# Swapping side chains on a minibinder for a Cohnella beta flower protein

The target is a 4-fold beta flower domain-containing protein from Cohnella, possibly just one domain of it: MNDWYFDRFGQAAFVLAEGDRFVSRNGRNLGWLHLGKQVFSLTGQPLGWLDNGVLRDRSGGVVGFMRSAGPYLPSIPGMSGAPGTPSIPGRPAKPGFAGSVSDPGNGGWSNKTIREFFGTDV

The starting binder has 68 residues: MKYESYDDFGLSDEERLDFYDFMLKKVGKEIDKEFKKNKEAGYSIEEQMKLNFEYAVKVFKRFKKERQ

Backbone model:
Amino acid sequence: MNDWYFDRFGQAAFVLAEGDRFVSRNGRNLGWLHLGKQVFSLTGQPLGWLDNGVLRDRSGGVVGFMRSAGPYLPSIPGMSGAPGTPSIPGRPAKPGFAGSVSDPGNGGWSNKTIREFFGTDV
Amino acid sequence: MKYESYDDFGLSDEERLDFYDFMLKKVGKEIDKEFKKNKEAGYSIEEQMKLNFEYAVKVFKRFKKERQ
């Protein structure tokens, strides 16, 4: 079962597949979750932090969140039910991760799109 | 036309990405003000979700108009 993450406006945007791989609603690989909290790009560049179902960029801005994360959000977006599971693409090889990511704290909402955050087509 | 969820917007996968970019980059400040207004008015979480979705429908209609 893959958990859905929603964008700042409440649209279902991506899932965390296999416990460590972010996959877009359109079935594209986006990035990696390392050690349960550190978020890296497909090429191993540090991107952000995942905690309590809230994905933050390195400035602490919320990029995406699980439905249960409502109390942790800067505002309550318009929400609908989750869609069915997207097509999960083949699992790529993990890259070497460039450094580490630490908890960035709370920075409100991110100004990055999902595409800008992950640095890849979604 | 009746909209009960984002799936009723009829957007292709690529159009969903364009709509997200539109909401964030072009009208994001207006959306943030509306959501904050509803939070400060004391509406329950469920009512905020509903009101803020109704606002998203208005933004979607603007998006469609600007793409014509």

The site is mostly loop, including target D7 to Q11, R25 and S75 to G81, with R67 and P71 in helices. The binder meets it with an N-terminal loop and two helices.

All structures and binding outcomes here are computer predictions, not measurements. Every swap is in the binder, and each mutant is compared with the reference, the best design so far.

## 1. Positions 13 and 19

Problem: What happens with D to K at position 13 and F to M at position 19, both in helix 1?

Solution: Predicted binding is reduced. Binder D13 rests against target N26, and F19 grazes target Q11. The mutant cannot be placed with confidence, and neither swap can be blamed alone.

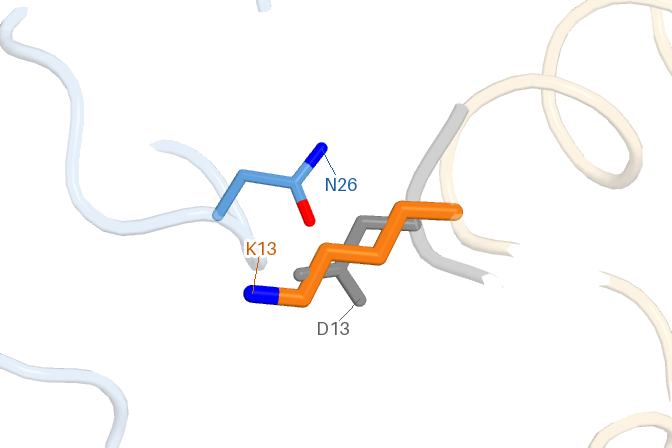
D to K at position 13 beside target N26, with the old side chain gray, the new orange and target residues blue. In every panel, a dashed line is a polar contact in that particular model; the text follows the consensus of the predictions, so the two can differ.

## 2. Position 10

Problem: How does the loop take G to Y at position 10?

Solution: The mutant ranks lower. Binder G10 has no lasting target contact, and the tyrosine version has no reliable pose. Perhaps the loop needs glycine's flexibility.

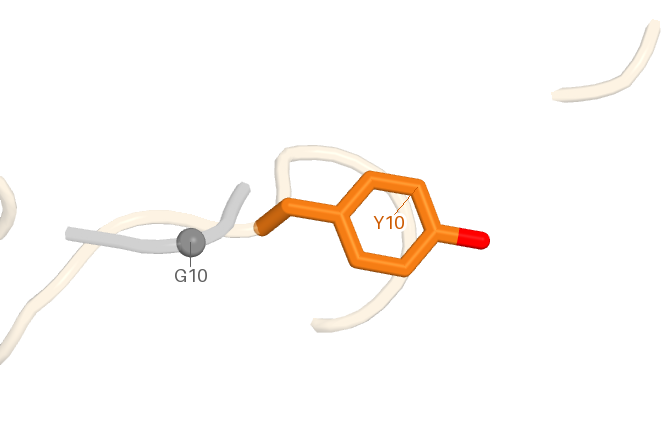
G to Y at position 10, with no target residue near enough to draw.

## 3. Positions 35 and 49

Problem: What about F to R at position 35, in helix 1, with M to W at position 49, in helix 2?

Solution: Predicted binding is greatly improved, and this becomes the reference. Where F35 only packs against target P77, arginine adds hydrogen bonds to target S75 and the R8 backbone. W49 keeps methionine's contacts with target I76 and M79, reaches R67, and bonds backbone to backbone with M79.

Binder Y6 gains a hydrogen bond to the target G78 backbone, while salt bridges to target R115 and E116 disappear. The credit cannot be divided between the swaps.

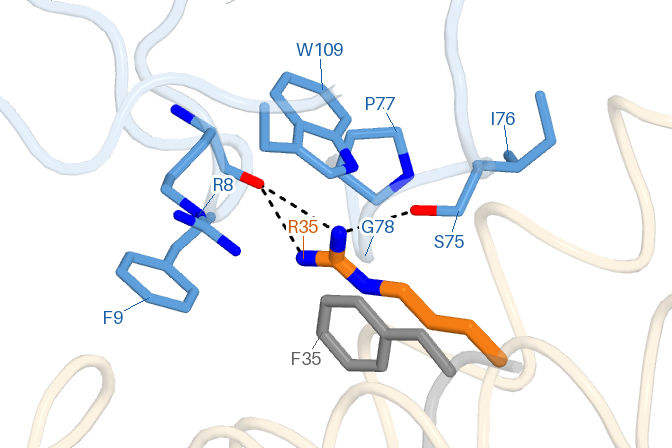
F to R at position 35, with target R8, S75 and P77.

## 4. Position 23

Problem: Does M to L at position 23, in helix 1, matter?

Solution: It is expected to hurt badly. Both side chains lie against target F9, so the contacts do not explain the drop. Branched leucine may fit less well than flexible methionine.

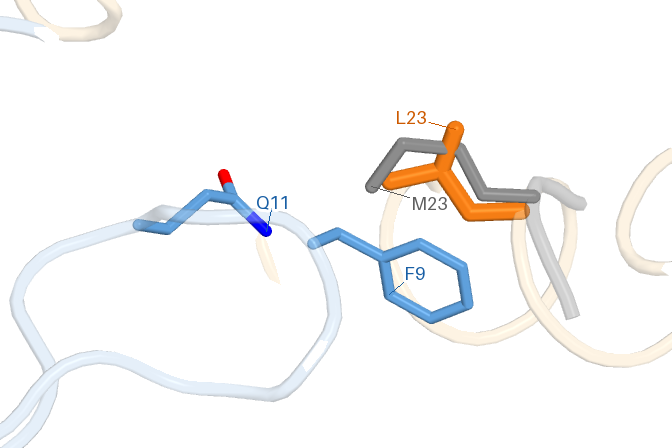
M to L at position 23, with target F9 and Q11.

## 5. Position 35

Problem: What follows from R to T at position 35?

Solution: The mutant ranks lower. Threonine loses both of arginine's hydrogen bonds and only brushes target S75 and I76, probably for lack of reach. Binder L24 also leaves target R8, and binder I31 leaves target F9.

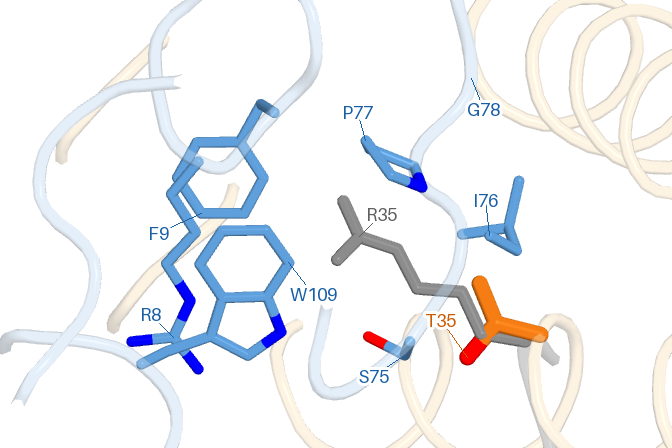
R to T at position 35, with target R8, S75, I76 and P77.

## 6. Position 12

Problem: And S to N at position 12, in the loop?

Solution: Predicted binding is essentially unchanged, so the reference stays. Neither small polar residue holds a contact with the target.

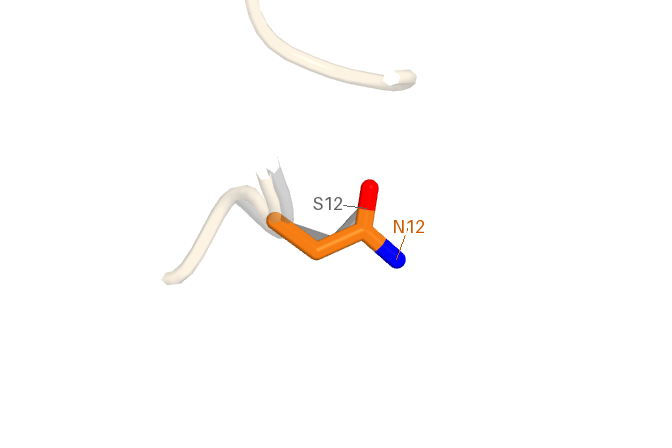
S to N at position 12, with no target residue in drawing range.

## 7. Positions 24 and 35

Problem: How does helix 1 fare with L to P at position 24 and R to F at position 35?

Solution: It ranks far lower, without a trustworthy pose. Binder L24 normally packs against target R8 and F9. Proline may disrupt the helix, and phenylalanine cannot make arginine's hydrogen bonds; either could contribute.

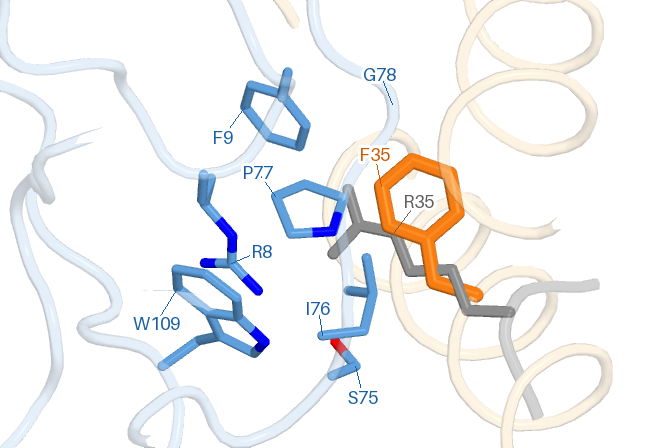
R to F at position 35, with target R8, S75 and P77.

## 8. Position 49

Problem: What does W to E at position 49 do?

Solution: It is expected to help greatly and is carried forward. Tryptophan packs against target R67, whereas glutamate forms a salt bridge with it and keeps the backbone bond to target M79. Binder Y6 now also packs against target G78. A slimmer, flexible side chain may let the surfaces settle together, so charge need not be the cause.

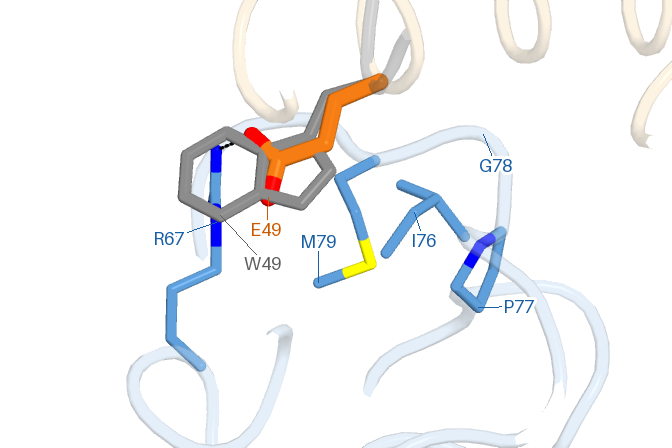
W to E at position 49, with target R67, I76 and M79.

## 9. Position 7

Problem: Does one extra methylene, D to E at position 7 in the loop, make a difference?

Solution: Predicted binding is improved, giving a new reference. Both acids pair with target R25, but glutamate also touches target P83, and binder Y6 picks up target M79. The added reach plausibly accounts for the gain.

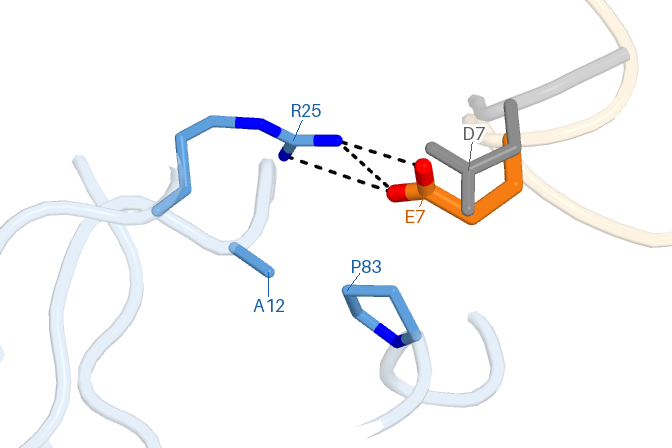
D to E at position 7, with target R25 and P83.

## 10. Position 53

Problem: What comes of F to L at position 53, in helix 2?

Solution: The mutant ranks lower. Phenylalanine covers target G78, M79 and S80; leucine misses M79. Binder Y6 also stops packing against G78 and M79, suggesting that the ring supports both contacts.

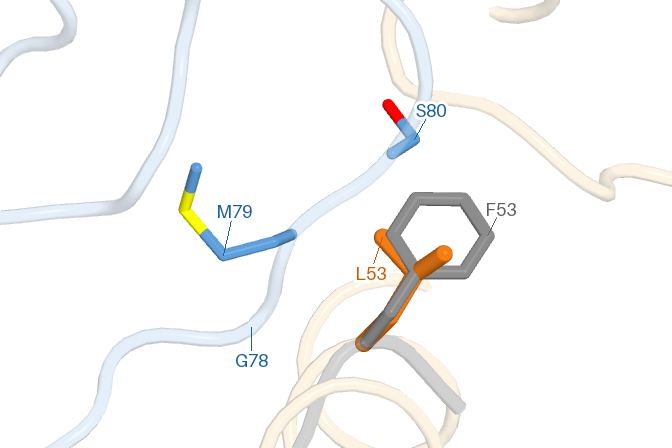
F to L at position 53, with target G78, M79 and S80.

## 11. Position 20

Problem: What is the effect of Y to F at position 20, in helix 1?

Solution: Predicted binding holds about level, and the reference keeps tyrosine. Either ring lies against target D7, R8, F9 and T113, so the hydroxyl seems dispensable.

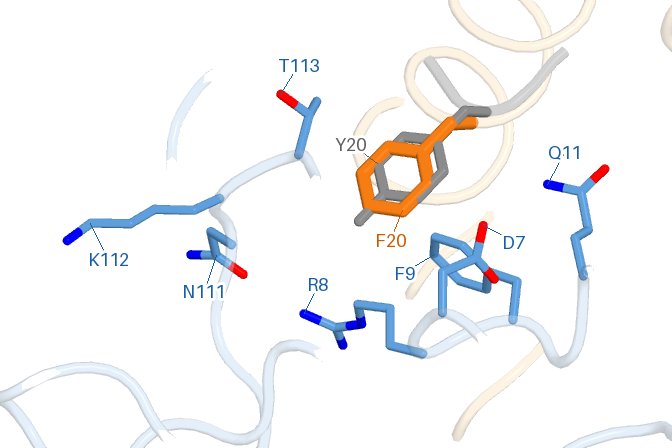
Y to F at position 20, with target D7, R8, F9 and T113.

## 12. Position 6

Problem: Where does Y to S at position 6, in the loop, rank?

Solution: Far lower. Binder Y6 hydrogen-bonds to the backbones of target F9 and G78 and packs against both of their loops. Serine only skims target G10, Q11 and S80, apparently too short to bridge the gap. Binder E49 also loses its backbone bond to target M79.

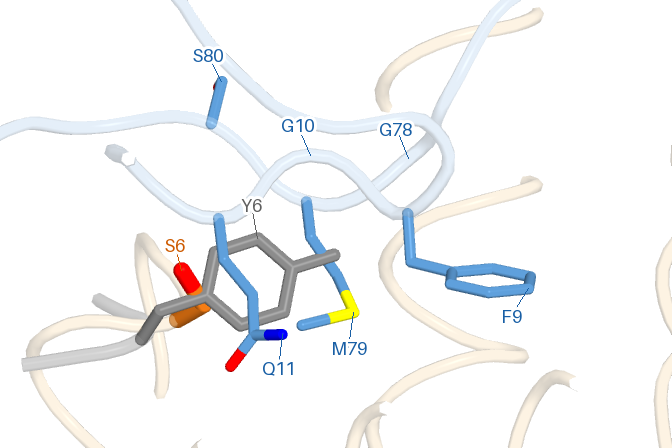
Y to S at position 6, with target F9, G10, Q11, G78 and S80.

## 13. Position 49

Problem: What happens with E to M at position 49?

Solution: Predicted binding is about the same, so glutamate stays. Methionine keeps the contacts with target I76 and M79 and packs against target R67, while binder E46 takes over the salt bridge. Position 49 thus seems not to need a charge, at least with another acid nearby.

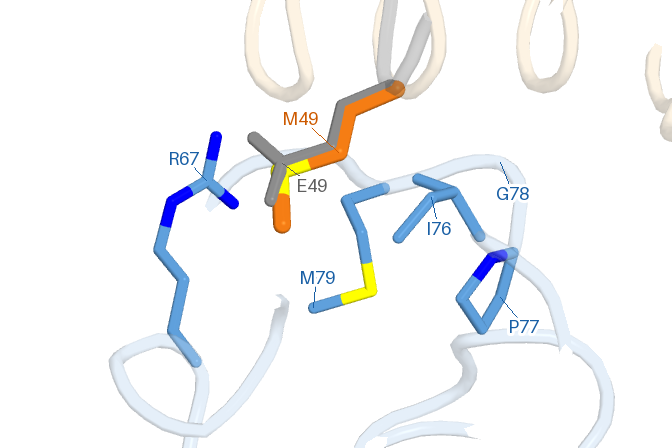
E to M at position 49, with target R67, I76 and M79.

## 14. Position 52

Problem: How about N to F at position 52, in helix 2?

Solution: Predicted binding is sharply reduced, and the pose is uncertain. Asparagine hydrogen-bonds to the backbone of target I76. Phenylalanine cannot, and may crowd that loop.

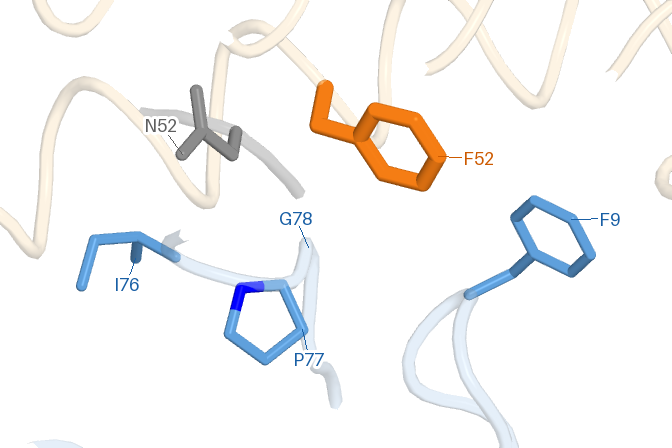
N to F at position 52, with target F9, I76, P77 and G78.

## 15. Positions 13 and 23

Problem: What if D to K at position 13 accompanies M to Y at position 23?

Solution: The pair is expected to hurt severely. Binder D13 only grazes target N26, while lysine sits near the like charge of target R28. Tyrosine loses methionine's hold on target F9, and binder Y20 slips off target D7 and R8. Repulsion, poor fit or both could be responsible.

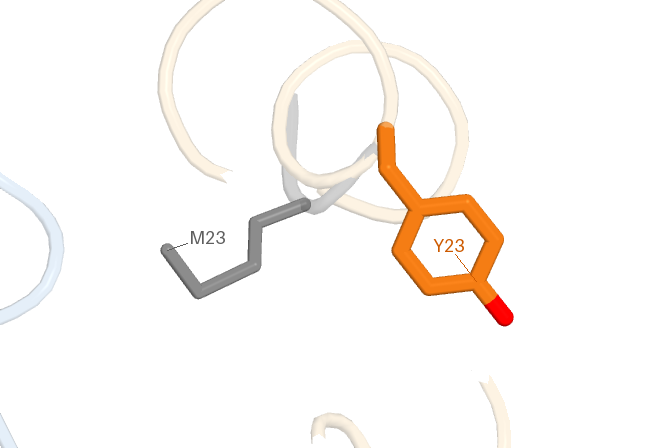
M to Y at position 23, with the old binder overlaid on the new pose and no target residue close enough to show.

## 16. Positions 6 and 53

Problem: What results from Y to L at position 6 with F to V at position 53?

Solution: The mutant ranks far lower and finds no convincing pose. Both original rings contact target G78 and M79, and smaller aliphatic groups probably leave that surface poorly covered. The two effects cannot be separated here.

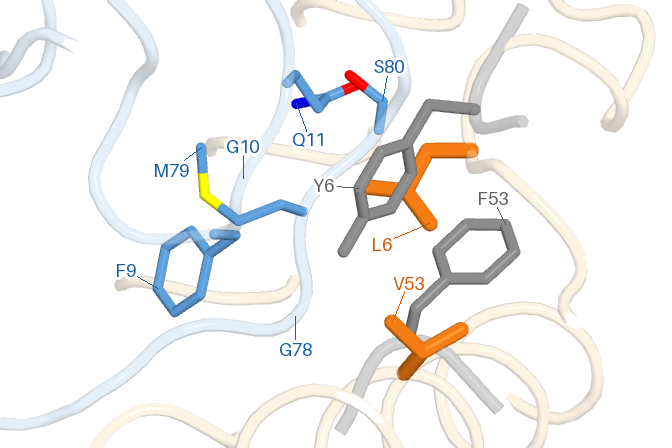
Y to L at position 6 and F to V at position 53, with target F9, G78, M79 and S80.

## 17. Positions 24 and 53

Problem: How do L to I at position 24 and F to I at position 53 compare with the reference?

Solution: Predicted binding is heavily reduced, with no dependable pose. Binder L24 packs against target R8 and F9, and F53 against target G78 to S80. Isoleucine branches close to the backbone and may suit either helix site poorly.

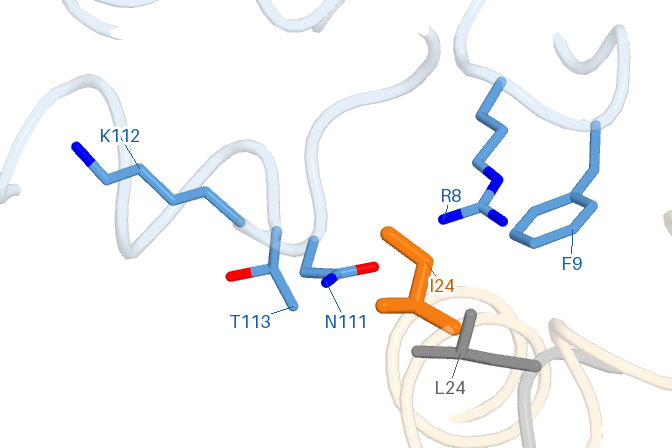
L to I at position 24, with target R8 and F9.

## What this target wants

The best design carries E7, R35 and E49, ranks far above the start and has a confidently predicted interface: MKYESYEDFGLSDEERLDFYDFMLKKVGKEIDKERKKNKEAGYSIEEQEKLNFEYAVKVFKRFKKERQ

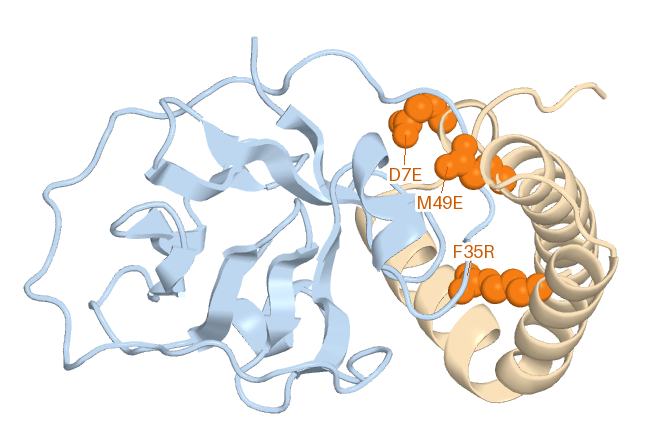
The final complex, target pale blue and binder pale orange, with side chains that differ from the start as orange spheres.

The predictions favor a binder that holds the target's F9 loop and its S75 to S80 loop together. On the binder, that means tyrosine at 6 to bridge them, with arginine at 35 and asparagine at 52 hydrogen-bonding to exposed target backbone. Phenylalanine at 53 covers target G78 to S80, while methionine at 23 and either Y or F at 20 pack against target F9. Glutamate at 7 reaches target R25 and P83. Position 49 favors a slender side chain, E or M, with an acid available for target R67.

The predictions disfavor shrinking positions 6, 35 or 53, bulky rings at 49 or 52, leucine at 23 and tyrosine at 10. Lysine at 13 and replacements for binder L24 are also suspect, though they appear only alongside other swaps.